Client: How does a binder grip a surface crowded with arginines, with hydrophobic patches and exposed backbone between the charges? My target is AmmeMemoRadiSam system protein A from Glycomycetaceae.

The target sequence is: MEPNLGPVLTALARSAVATSFGPRPPGAAELLADTPPALAEKAATFVTLEREHALRGCIGTLVALRPLGVDVVRNARLAARDPRLPPVEADEVPGLTVKVAVLTPAEPLAAQDFPALLDALRPGADGLTLKDGDGRRATFLPSVWAAQPDPERFVAALLRKGGWPRRSWAGDLRSAPWPKGLRAERYGTVEYVSAP

The starting minibinder is: MTEEQLDELREIVRKLRKEFDVPKLDVDEEDADSEEEFRLYLKAATLFQSFINDGGENEEYIASLTFEEALELFAFLEKFLKRYKERKAKQ

Consultant: It has to balance charge, packing and hydrogen bonding. All the structures and effects here are computed predictions, and none is confirmed by experiment.

Client: Binder Y61, in helix 3, rests against target R84. What does Y61Q do?

Consultant: Predicted binding is far weaker, so the starting design remains the parent, the best design so far. The mutant has no reliable placement on the target. An aromatic ring can lie along an arginine's flat guanidinium group, and glutamine may be a poor substitute.

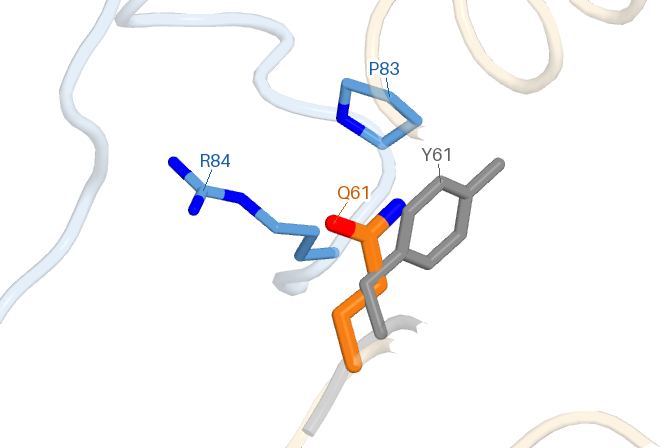
Y61Q near target P83 and R84, with the old side chain gray, the new one orange and target residues blue. Throughout, dashed lines are the polar contacts of just the one model drawn; the text counts only contacts that most of the models share.

Client: And Y61V, replacing that same contact with R84 by a small hydrophobic side chain?

Consultant: That also gives much weaker predicted binding. The pose is again too uncertain to read, but the pair suggests that neither polarity nor hydrophobicity alone replaces tyrosine's ring and reach.

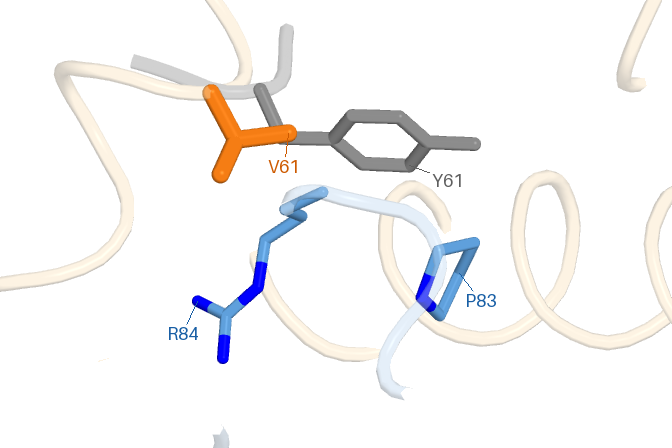
Y61V beside target P83 and R84.

Client: In helix 2, binder L42 touches target L78. How does L42H fare?

Consultant: Predicted binding is stronger, and this mutant becomes the parent. Histidine contacts target I59, L78 and P83 and hydrogen bonds to the backbone of L78 and R81. Elsewhere, binder I52 gains contact with target R137, while binder D28 loses its salt bridge to target R74. The broader fit may help in this parent, though no single contact can take the credit.

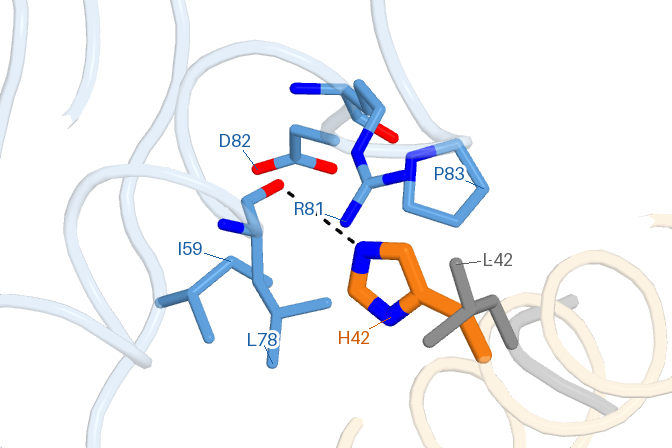
L42H among target I59, L78, R81 and P83.

Client: Binder R14, in helix 1, lies along target D134, G135 and the like-charged R136, with a salt bridge to D134 and a hydrogen bond to its backbone. What about R14Y?

Consultant: The mutant is predicted to bind far more weakly. Tyrosine only grazes target D134, and binder K18 loses its salt bridge there too. Binder S50 and I52 also give up contacts. Arginine's pairing with the aspartate probably outweighs any repulsion from target R136.

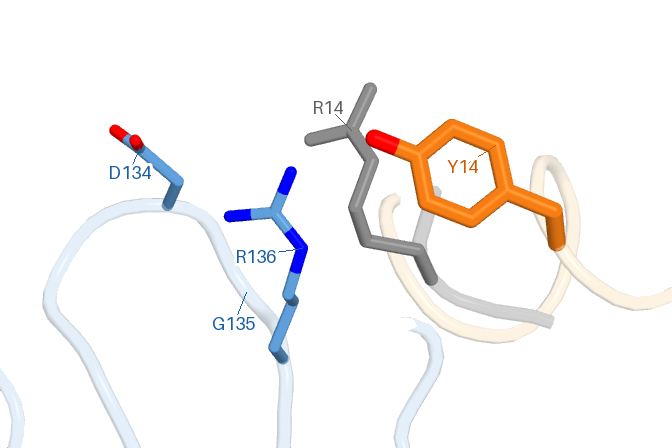
R14Y with target D134, G135 and R136.

Client: Binder D54 sits in a loop against target F140 and V144. What happens with D54L?

Consultant: Modelled binding weakens. Leucine keeps the contact with F140 but not V144, and binder S50 and N53 lose their backbone hydrogen bonds to target K161. Despite the hydrophobic neighbours, its bulk may push the loop out of position.

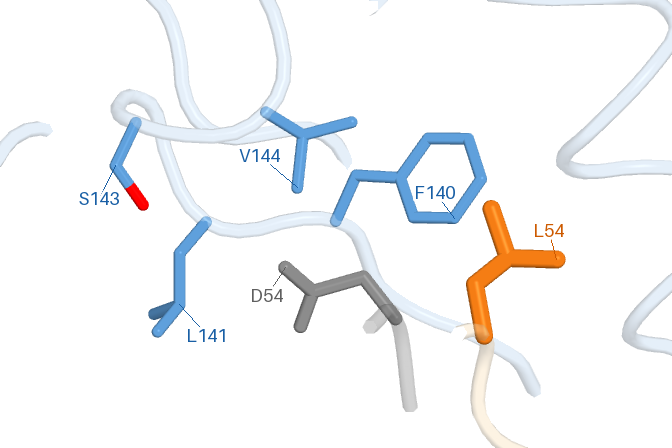
D54L near target F140, L141 and V144.

Client: Suppose the side chain touching F140 and V144 goes altogether, as in D54G?

Consultant: Then predicted binding strengthens, and the parent becomes L42H/D54G. Glycine makes a backbone-to-backbone hydrogen bond with target T139, in a strand, and binder D28 regains its salt bridge. Being small and flexible, glycine probably lets the main chain approach in a way that aspartate and leucine do not.

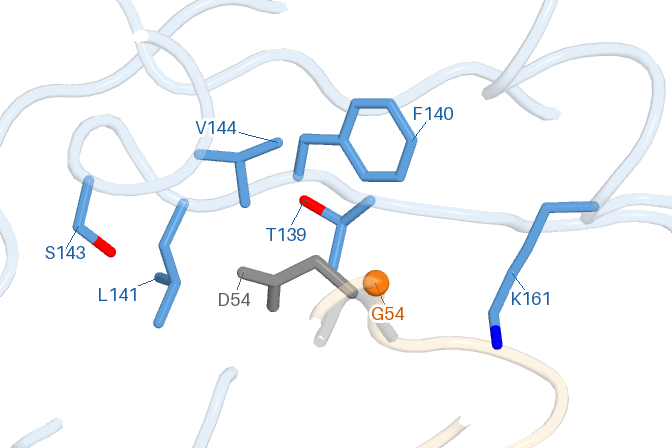
D54G with target T139, F140, V144 and K161.

Client: In helix 1, binder R17 hydrogen bonds to the backbone of target G135 and lies against target R137. What is the effect of R17N?

Consultant: Predicted binding is far stronger, so R17N joins the parent. Asparagine keeps the hydrogen bond and nestles against G135, without holding a positive charge beside R137. Relief of that repulsion is a likely reason. Binder K24 and Q49 also gain contacts with target V63 and L62, respectively, although the salt bridge from binder D28 goes again.

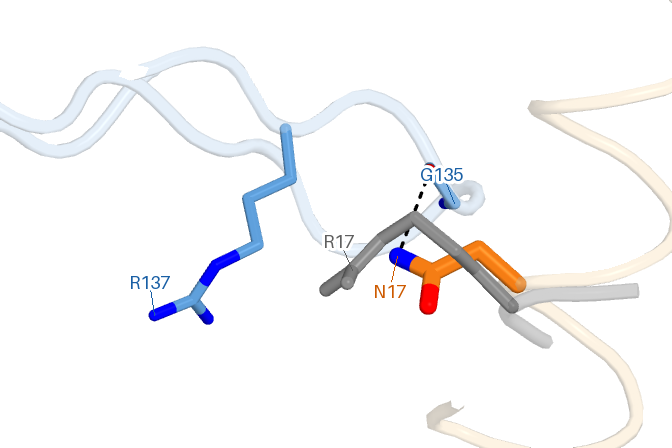
R17N beside target G135 and R137.

Client: Binder K43, in helix 2, leans on target P83. How does K43A compare?

Consultant: It is far weaker in predicted binding. Alanine hardly reaches the proline, and hydrogen bonds from binder H42 to target R81 and from binder Q49 to target G60 disappear. Lysine's long hydrocarbon stem probably supplies packing that helps seat the helix.

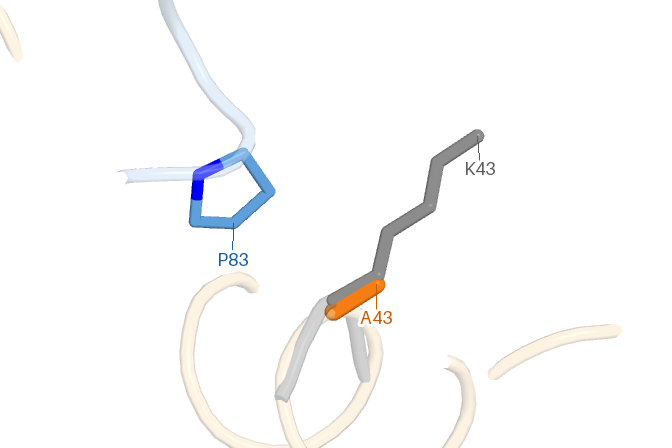
K43A next to target P83.

Client: Binder E3, early in helix 1, forms a salt bridge with target R160. What does E3N give?

Consultant: Predicted binding is essentially unchanged, and the parent keeps E3. Asparagine makes only glancing contact with R160, so the bridge seems to add little, perhaps because water competes well for both charges.

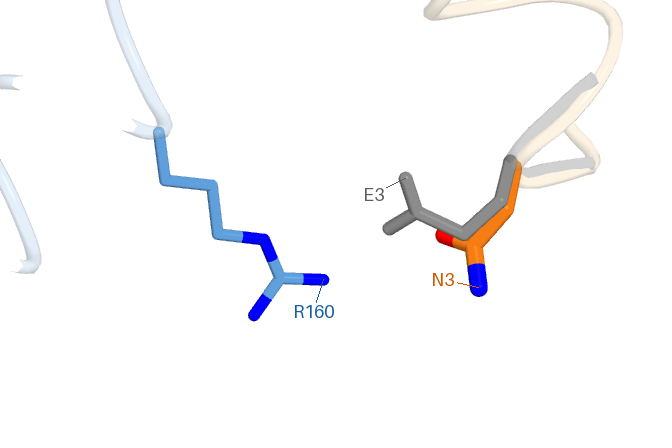
E3N near target R160.

Client: Binder T46, in helix 2, touches target P83 and R84. And T46I?

Consultant: The mutant is about level with the parent in predicted binding and is not carried forward. Isoleucine keeps both contacts and adds target I59, but binder H42 loses its hydrogen bonds to the target backbone, and binder R14 loses its packing against target D134. The gains and losses may cancel.

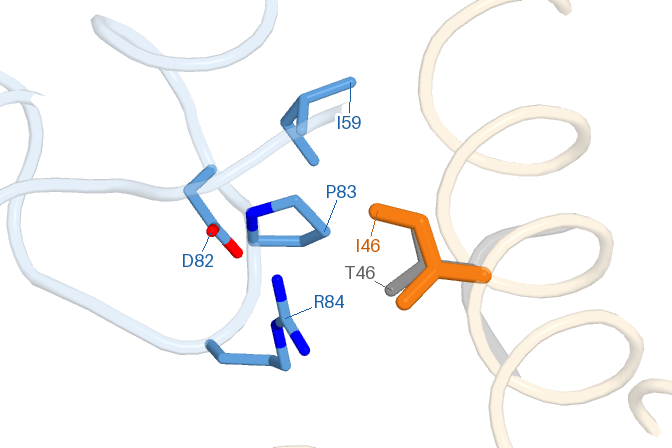
T46I among target I59, P83 and R84.

Client: Binder F51, also in helix 2, only brushes target K161. What follows from F51K?

Consultant: Much weaker predicted binding. Lysine hydrogen bonds to the backbone of target R137 and contacts K161, yet binder E3, K24 and Q49 all lose interactions. A positive charge may be unwelcome among these basic residues, or phenylalanine may support the binder's own fold. The contacts do not settle which.

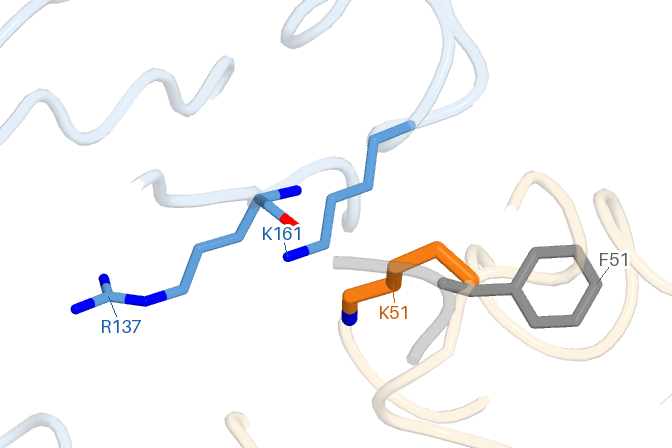
F51K with target R137 and K161.

Client: Binder H42 contacts target I59, L78 and P83 and bonds to the backbone of L78 and R81. What if H42L restores leucine in the current parent?

Consultant: Predicted binding hardly moves, and H42 stays. Leucine touches only target L78, so histidine's extra contacts appear dispensable here. Its earlier advantage may depend on context, since this parent also carries D54G/R17N.

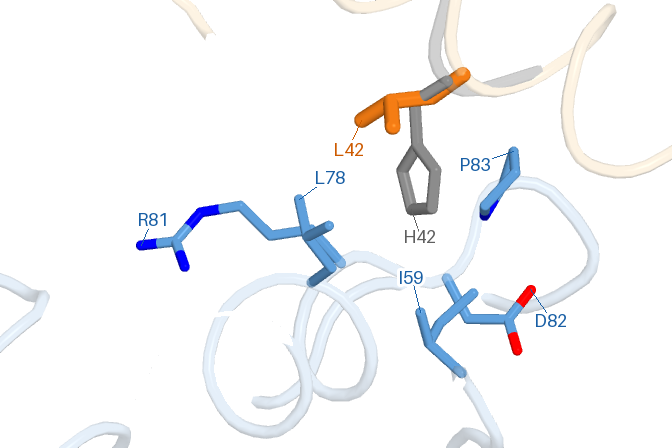
H42L among target I59, L78, R81 and P83.

Client: And H42F, putting a nonpolar ring where histidine packs and hydrogen bonds?

Consultant: Computed binding is again about the same, leaving the parent as it is. Phenylalanine contacts target I59, L78 and P83 without the hydrogen bonds. In this background the position seems to accept several sizeable side chains, all of which reach L78.

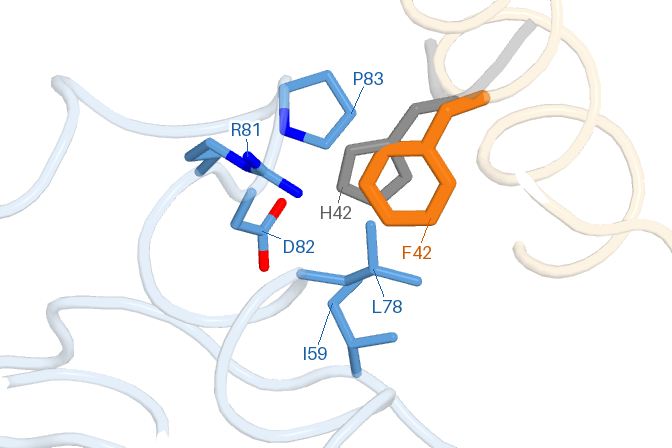
H42F with target I59, L78, R81 and P83.

Client: Binder F38, a turn earlier in helix 2, also rests on target L78. What about F38D?

Consultant: Predicted binding becomes far weaker. The binder adopts a different pose, and aspartate finds no consistent partner on the target. A short, charged side chain probably cannot cover the leucine as the ring does, even on a site rich in positive charge.

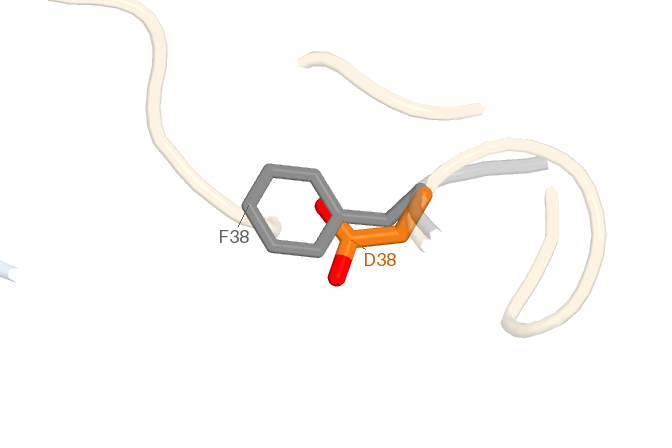
F38D, with the parent binder laid onto the mutant's pose and no target residue near enough to draw.

Client: Binder K18, in helix 1, lies against target D134 and forms a salt bridge with it. How does K18H do?

Consultant: There is no appreciable difference in predicted binding, so K18 is retained. Histidine keeps the contact but not the salt bridge. That bridge may be secondary because binder R14 already pairs with the same aspartate.

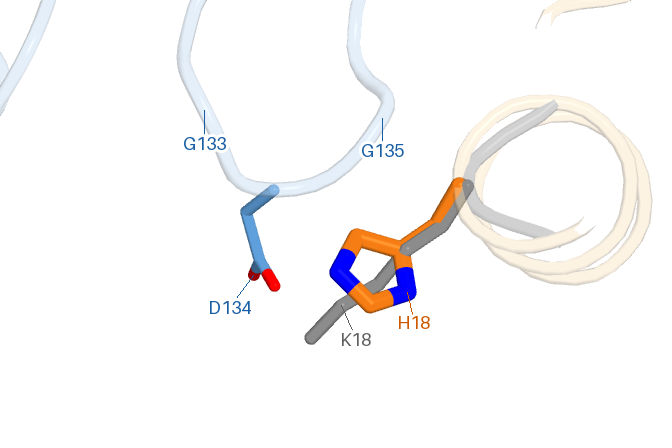
K18H beside target G133, D134 and G135.

Client: Which design comes out best overall?

Consultant: The one carrying R17N/L42H/D54G. Its predicted binding is far stronger than that of the start, and its interface is modelled with confidence.

Its sequence is: MTEEQLDELREIVRKLNKEFDVPKLDVDEEDADSEEEFRLYHKAATLFQSFINGGGENEEYIASLTFEEALELFAFLEKFLKRYKERKAKQ

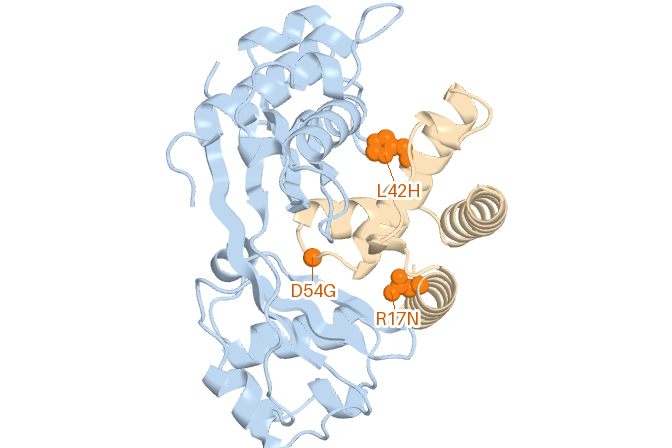
The whole final complex, with the target pale blue, the binder pale orange and side chains that differ from the start as orange spheres.

Client: So what does this target want from a binder?

Consultant: The predictions favor substantial side chains over target L78, P83 and R84: a hydrophobic ring at binder 38, a long stem such as lysine's at 43, and tyrosine at 61. In helix 1 they favor arginine at binder 14, paired with target D134, and neutral asparagine at binder 17, reaching the backbone of target G135. In the loop they favor glycine at binder 54, whose backbone joins that of binder I52 in bonding to target T139. Binder F51 is also preferred over lysine, despite its slight contact with the target.

There is more freedom elsewhere in the binder. Position 42 accepts histidine, leucine or phenylalanine in the best design, and E3N, T46I and K18H are each tolerated. The predictions argue against positive charge at binder 17 or 51, leucine at 54, tyrosine at 14, and trading the packing residues at 38, 43 and 61 for smaller ones.